# Nanobody design against a clostridial 8-oxo-dGTP diphosphatase

The target was an 8-oxo-dGTP diphosphatase from Clostridia, an enzyme of a family that hydrolyzes oxidized nucleotides. The site spanned the edge of a β-sheet, the neighboring C-terminal helix and the short tail beyond it.

Target sequence: MKKEVFVSAGLIFENGKVFATRRGACKYPYVAHKYEFPGGKIERGESAQDCVKRELKEELDMDVKVGSLFAVERFEYPDFIINLSVYECERLSDFTLKEHEECAFFSPSELNESEFAPADKEILATIKRVFGE

Starting nanobody (VHH): QVQLQESGGGLVQAGGSLRLSCAASGSNSRISAAGWYRQAPGKEREFVAGILSNGNSRYADSVKGRFTISRDNDTVYLQMNSLKPEDTAVYYCAAYILDYDVGVITDDYWGQGTQVTVSS

Predicted complex (target, then binder):
């Protein structure tokens, strides 16, 4: 029986563009060096909203206001099942990469599924549909 | 279970206005993101406007300054002002909906379309 993980991530949309971060090396080759929405694993006793706020501070030194739930996805990877909750976030501060190898603001047309973690496929399609790209 | 219902289309003279509505129906539905597309006869479907739940929006260049997308919890609106004959098309609502009846699941939905005809 595959392990399930519960992850919360932030969708930051500014000036017509979506913020994403690129993972470095990791033990799962299917997500290594892929872009993703920044976030992390929900800890015991923590809400999904508090998780995304904590993770963005830890990973990026970024303060955010957490808004509405944007999307929920359940995706089966070879080694685990990810339960991903994505929240709209308003960035309140500058930020600095602390863990990721790259970051960028993408227009919806620049969101390339092959460059993103497989679990994000449906979220990317939704963003493109909503914003015409 | 969850359905999108479009309304507000019709015939209007050039320079006129119409307001389109798109509502999600279902006991525990919420629109997380939504947009409007249009398709004129013999043309490809094209993006018109999109909006997130926090109000962030985006417009096609051809409608900027004339159209305004807005929303409340269950309904998305498209205010169309200064209409031109080239705005004649079937307008489609698309929405990304949270369906609380089957858990927190996000799916894409499309309306059946509403005709807008702008006469000169």
């Amino acid at each position: 029986m595959k392990k399930e993980v519960f992850v919360s991530a932030g969708l930051i949309f500014e000036n017509g563009k979506v913020f994403a971060t690129r993972r470095g090396a990791c033990k799962y080759p299917y997500v290594a060096h892929k872009y993703e929405f920044p976030g992390g694993k929900i800890e015991r006793g923590e809400s999904a909203q508090d998780c995304v706020k904590r993770e963005l501070k830890e990973e990026l030194d970024m303060d955010v206001k957490v808004g509405s739930l944007f999307a929920v996805e359940r995706f089966e990877y070879p080694d685990f099942i990810i339960n991903l909750s994505v929240y709209e976030c308003e960035r309140l501060s500058d930020f600095t990469l602390k863990e990721h190898e790259e970051c960028a603001f993408f227009s919806p047309s620049e969101l390339n599924e092959s460059e993103f973690a497989p679990a994000d496929k449906e979220i990317l399609a939704t963003i493109k549909r909503v914003f015409g790209e | 279970q969850v359905q999108l219902q479009e309304s507000g289309g019709g015939l209007v003279q050039a320079g006129g206005s119409l307001r389109l509505s798109c509502a999600a129906s279902g006991s525990n539905s919420r629109i997380s993101a939504a947009g409007w597309y249009r398709q004129a006869p013999g043309k490809e479907r094209e993006f018109v406007a999109g909006i997130l739940s926090n109000g962030n929006s985006r417009y096609a260049d051809s409608v900027k300054g004339r159209f305004t997308i807005s929303r409340d919890n269950d309904t998305v609106y498209l205010q169309m002002n200064s209409l031109k004959p080239e705005d004649t098309a079937v307008y489609y609502c698309a929405a990304y909906i949270l369906d609380y009846d089957v858990g927190v699941i996000t799916d894409d939905y499309w309306g059946q379309g509403t005709q807008v005809t702008v006469s000169s």

All structures here were modeled, so every effect on binding should be read as a prediction rather than a measurement. Numbering is sequential along each chain, not an antibody scheme. Every swap was in the binder, and each mutant was built from, and compared with, the best design so far.

## CDR1 and CDR2 against the sheet and helix

G35->H replaced a CDR1 glycine that made no consistent contact with the target. The mutant was a poorer predicted binder and was dropped. It could not be placed reliably on the target, perhaps because a ring needed more room than this position offered.

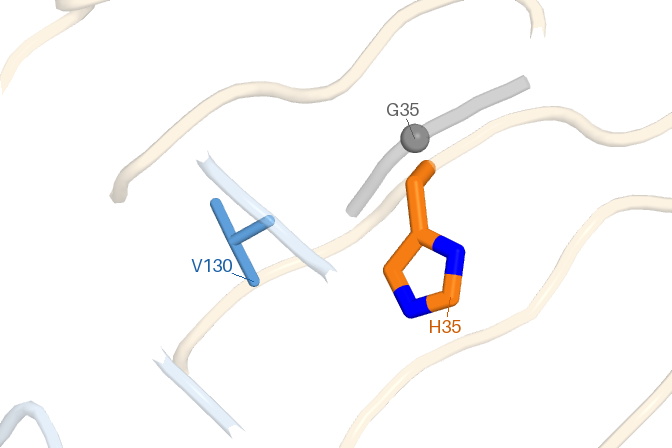
G35->H near target V130, with the old side chain gray, the new one orange and the target blue. Only one of the repeated predictions is pictured each time, with dashes for its possible hydrogen bonds; the text follows the consensus of the predictions, so the two can differ.

N54->L changed a CDR2 asparagine that lay against target E88 and hydrogen-bonded to it through both backbone and side chain. The result was a far better predicted binder, which became the best design so far. Leucine kept the backbone bond and touched target C89 as well as E88. Elsewhere, binder L52 lost contact with target F70, and binder N56 lost its bond to the target F13 backbone. Nonpolar cover of this patch was apparently worth more than the lost bonds.

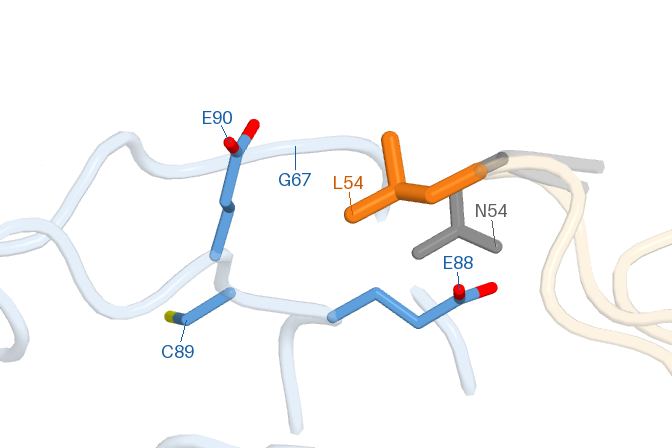
N54->L beside target G67, E88, C89 and E90.

G50->R altered a CDR2 glycine that only grazed target V130 and F131. This gave a far poorer predicted binder and was discarded. Arginine reached both residues and bonded to the V130 backbone, but the nanobody shifted. Binder S53 gained bonds to target S68, while binder S32 and Y37 lost theirs to the backbones of target F70 and R129, and binder F47 left target F131. The long side chain probably pushed a close fit out of register.

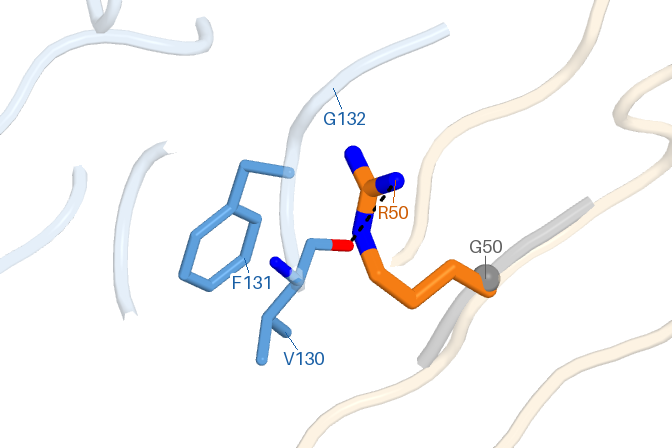
G50->R at target V130, F131 and G132, with the earlier binder laid onto the new pose.

S53->G and N56->H came together in CDR2. The serine had bonded to target E88 through backbone and side chain, and the asparagine had rested on target F13. The pair made a better predicted binder, and both swaps were carried forward. G53 retained the backbone bond to E88, while H56 lay against F13 and bonded to its backbone. Histidine offers both a flat ring and a polar group, which may have suited that spot, but neither swap was tested alone.

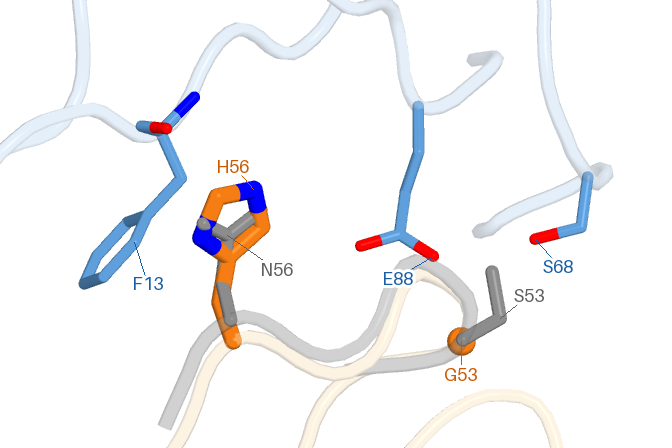
S53->G and N56->H with target F13, S68 and E88.

## CDR3 and nearby loops along the sheet edge

H56->F and L98->Y replaced that histidine, with its contact and bond to target F13, and a CDR3 leucine that touched target L69. A far poorer predicted binder resulted, and neither swap was kept. Both new rings met the same partners, but phenylalanine could not form the bond to F13. Binder Y96 also lost its contact with target A71 and its hydrogen bond to target E73. The missing bond, extra bulk at 98, or both could have been responsible.

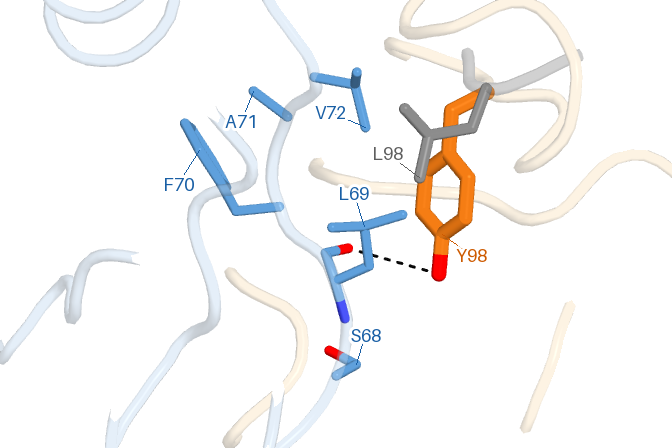
L98->Y beside target S68, L69, F70, A71 and V72.

Y96->K changed a CDR3 tyrosine that touched target F70, A71 and T126 and hydrogen-bonded to target E73. The mutant was a better predicted binder and took over as the best design so far. Lysine stayed against A71 and T126, formed a salt bridge with E73 and bonded to T126. Binder A33, A94 and T106 gained contacts with target F70, R129 and V72, respectively. A slimmer, positive side chain probably complemented the glutamate while letting its neighbors settle closer.

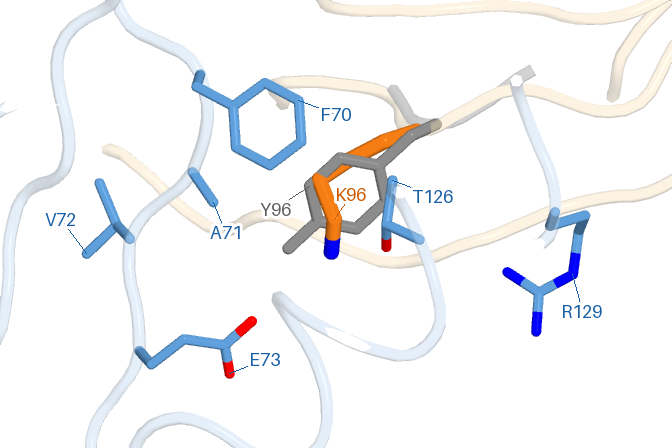
Y96->K among target F70, A71, E73 and T126.

A33->L enlarged a CDR1 alanine nestled against target F70 and V130. It was a far poorer predicted binder, so alanine stayed. Modeling found no dependable binding arrangement. Although the surroundings were hydrophobic, a methyl group may already have filled the space.

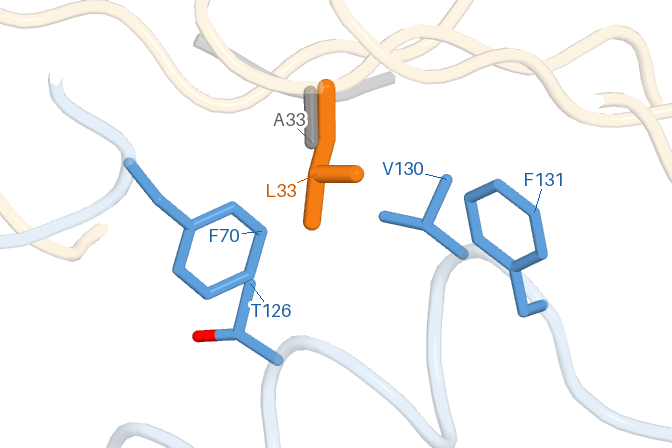
A33->L near target F70, T126, V130 and F131.

V104->I added a carbon to a CDR3 valine that rested on target V72. The mutant was about as good a predicted binder and was not adopted. Isoleucine touched target L69 as well as V72, but the added contact brought no evident benefit. Either branched hydrophobic residue seemed adequate.

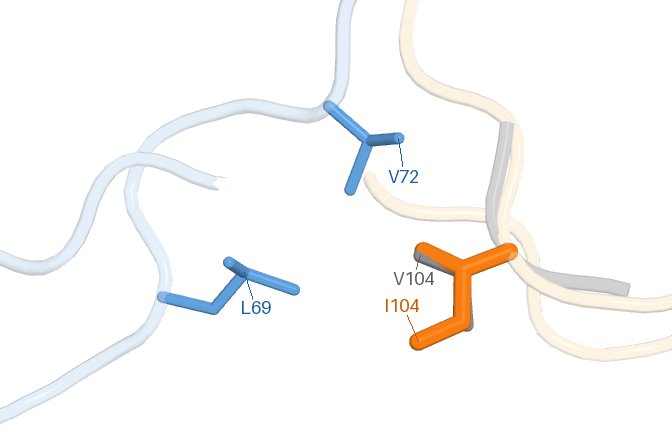
V104->I against target L69 and V72.

## The CDR2 tip at target E88

L54->T replaced the leucine that covered target E88 and C89 and bonded to E88 through its backbone. This was a poorer predicted binder, and leucine was retained. Threonine kept the backbone bond and added a side-chain bond to E88, but did not reach C89. The polar bond, which must compete with water, probably failed to repay the lost packing.

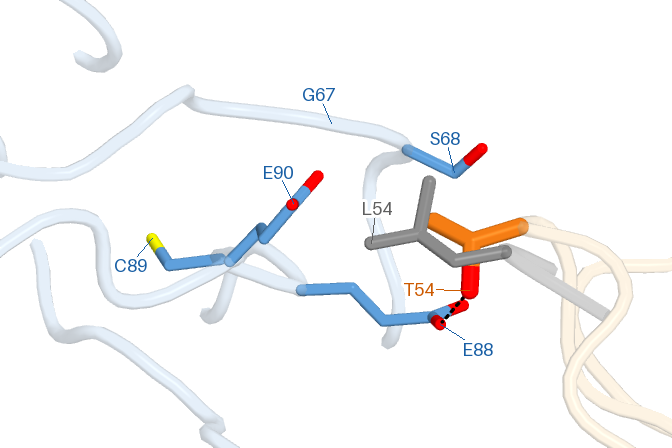
L54->T with target S68, E88, C89 and E90.

L54->N put the starting residue back in place of the same leucine on target E88 and C89. The reversion made a poorer predicted binder and was set aside. Like threonine, asparagine gained a bond to E88 and lost C89. Leucine's advantage therefore held even after the swaps at 53, 56 and 96.

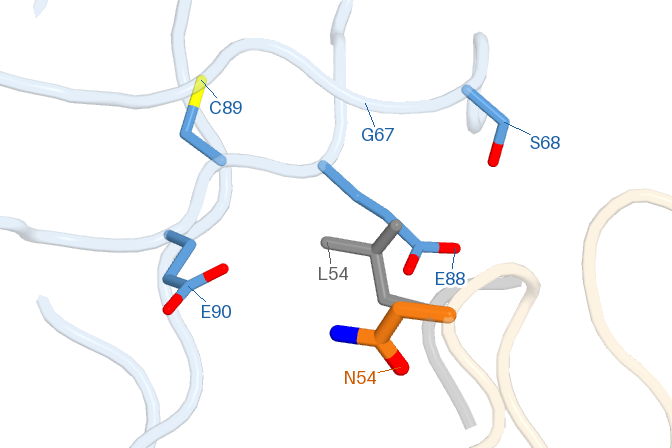
L54->N with target G67, E88, C89 and E90.

## Around target F13, E88 and the end of the helix

L52->H and D108->N were made together. The CDR2 leucine had touched target F13, E88 and F131. The CDR3 aspartate had formed a salt bridge with target R129 and a hydrogen bond with target T126, while sitting near the like charge of target E122. The double mutant was a far poorer predicted binder and was not kept. Its position on the target was uncertain. A polar ring between the phenylalanines or the loss of the charge facing R129 could each have hurt.

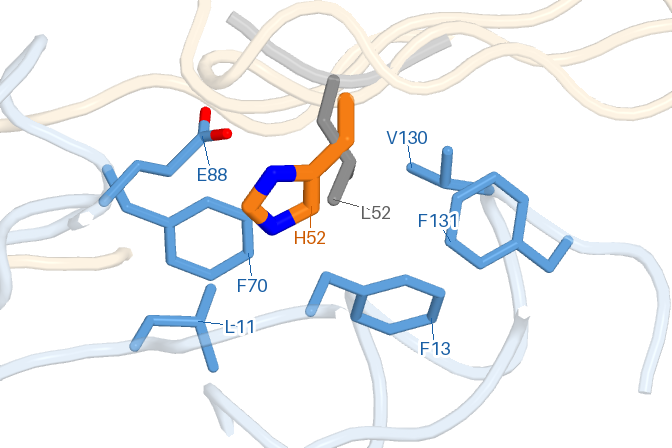
L52->H near target F13, F70, E88 and F131, with the mutant laid onto the earlier pose.

L52->H was then made alone, again removing the leucine against target F13, E88 and F131. It too was a far poorer predicted binder, with no reliable placement, and was dropped. This swap was thus enough to cause a large loss, leaving the effect of D108->N unknown. A rigid, polar ring probably fitted this largely hydrophobic spot badly.

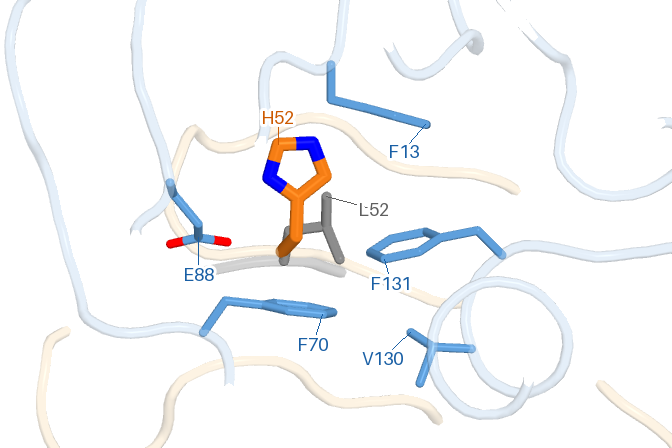
L52->H among target F13, F70, E88, V130 and F131.

G35->Y and G53->H replaced a CDR1 glycine that now brushed target V130 and the CDR2 glycine whose backbone bonded to target E88. Out came a far poorer predicted binder, and both glycines stayed. No trustworthy complex was modeled. Crowding at 35 would agree with the earlier histidine there, but the two swaps' effects could not be separated.

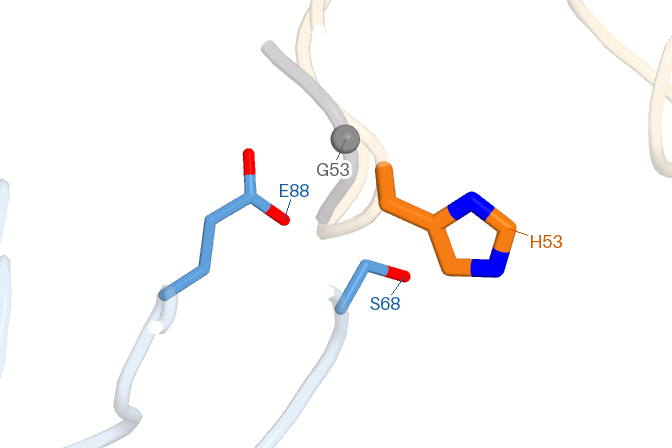
G53->H beside target S68 and E88.

R58->K changed a CDR2 arginine that lay along target F131 and E133, bonding to the F131 backbone and forming a salt bridge with E133. It was neither a clearly better nor a clearly poorer predicted binder, so arginine remained. Lysine preserved the bond and the salt bridge, though it lost packing against E133, and binder Y37 no longer leaned on target R129. Either long, positive side chain appeared to serve the tail.

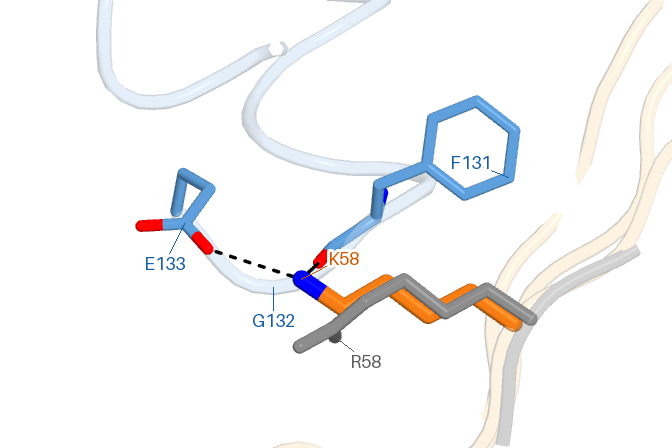
R58->K at target F131, G132 and E133.

L52->Y put an aromatic ring in place of the leucine touching target F13, E88 and F131. The mutant proved a far poorer predicted binder and was discarded. As with histidine, no convincing placement emerged. Aromatic neighbors did not make a ring welcome, which suggested a space shaped for a compact aliphatic group.

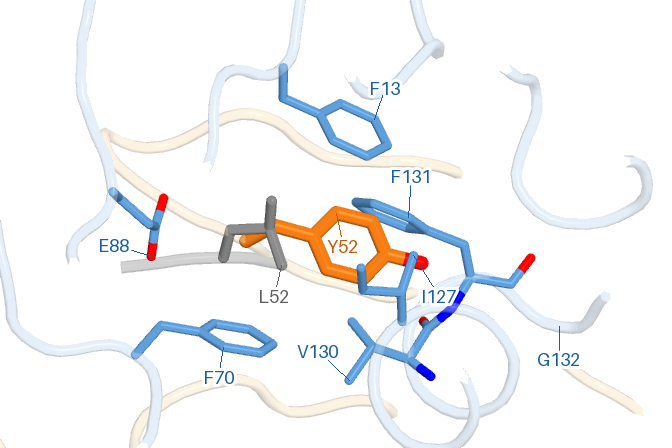
L52->Y near target F13, F70, V130 and F131, with the mutant laid onto the earlier pose.

G50->I added a branched hydrophobic side chain where glycine lightly touched target V130 and F131. This yielded a far poorer predicted binder and was not carried on. Its binding mode could not be modeled with confidence. Since charged arginine and nonpolar isoleucine both did badly, size was the likelier problem.

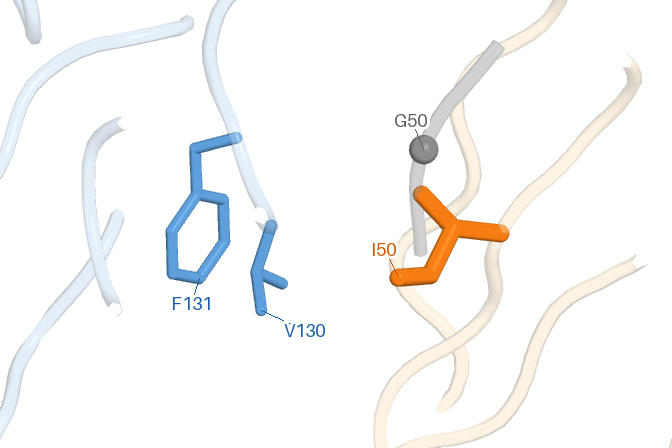
G50->I facing target V130 and F131.

L54->F enlarged the leucine that touched target E88 and C89 and made the backbone bond to E88. It was a poorer predicted binder, and leucine stayed. The ring spread over target K65, G67, E88, C89 and E90, and binder L52 regained target F70. However, the backbone bond disappeared, as did the salt bridge from binder K96 to target E73. The wider contact probably came at the cost of the fit that supported those bonds.

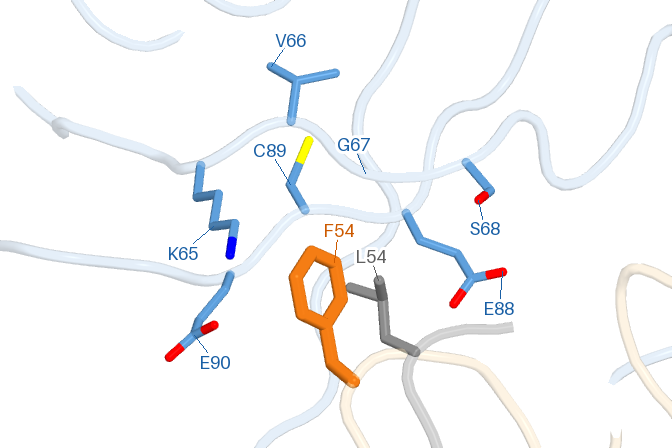
L54->F over target K65, G67, E88, C89 and E90.

## The whole interface

The best design overall carried S53->G, N54->L, N56->H and Y96->K. It was a far better predicted binder than the start, with a confidently modeled interface.

Final sequence: QVQLQESGGGLVQAGGSLRLSCAASGSNSRISAAGWYRQAPGKEREFVAGILGLGHSRYADSVKGRFTISRDNDTVYLQMNSLKPEDTAVYYCAAKILDYDVGVITDDYWGQGTQVTVSS

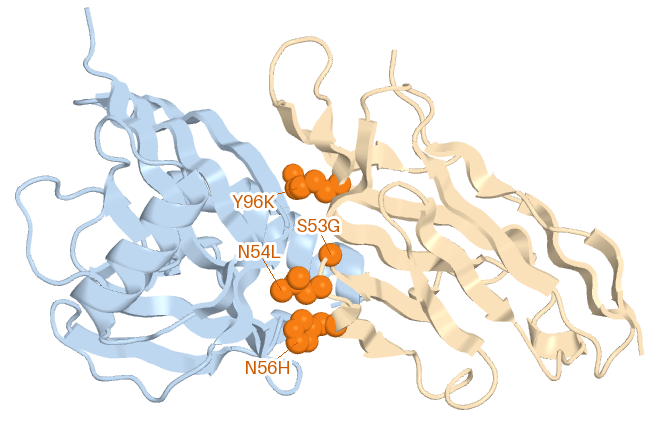
The final complex, with the target pale blue, the binder pale orange and the side chains that differ from the start as orange spheres.

In CDR2, the predictions favored leucine at 52 between target F13 and F131, and leucine at 54 over target E88 and C89, with the backbones of 53 and 54 bonded to E88. Glycine at 53 and histidine at 56, against target F13, were favored as a pair. Arginine or lysine at 58 suited target E133.

In CDR3, they favored lysine at 96 facing target E73 and T126, and accepted valine or isoleucine at 104 on target V72. The modeled interface also included binder S32 and T106 bonded to the sheet-edge backbone, L98 on target L69, F47 on target F131, and Y37, D108 and W110 around target R129, though none of these was tested alone.

Finally, the predictions favored keeping 33, 35 and 50 small where they faced the end of the target helix. They argued against bulk at those positions, rings at 52, and either a small polar residue or phenylalanine at 54, even where such swaps added contacts.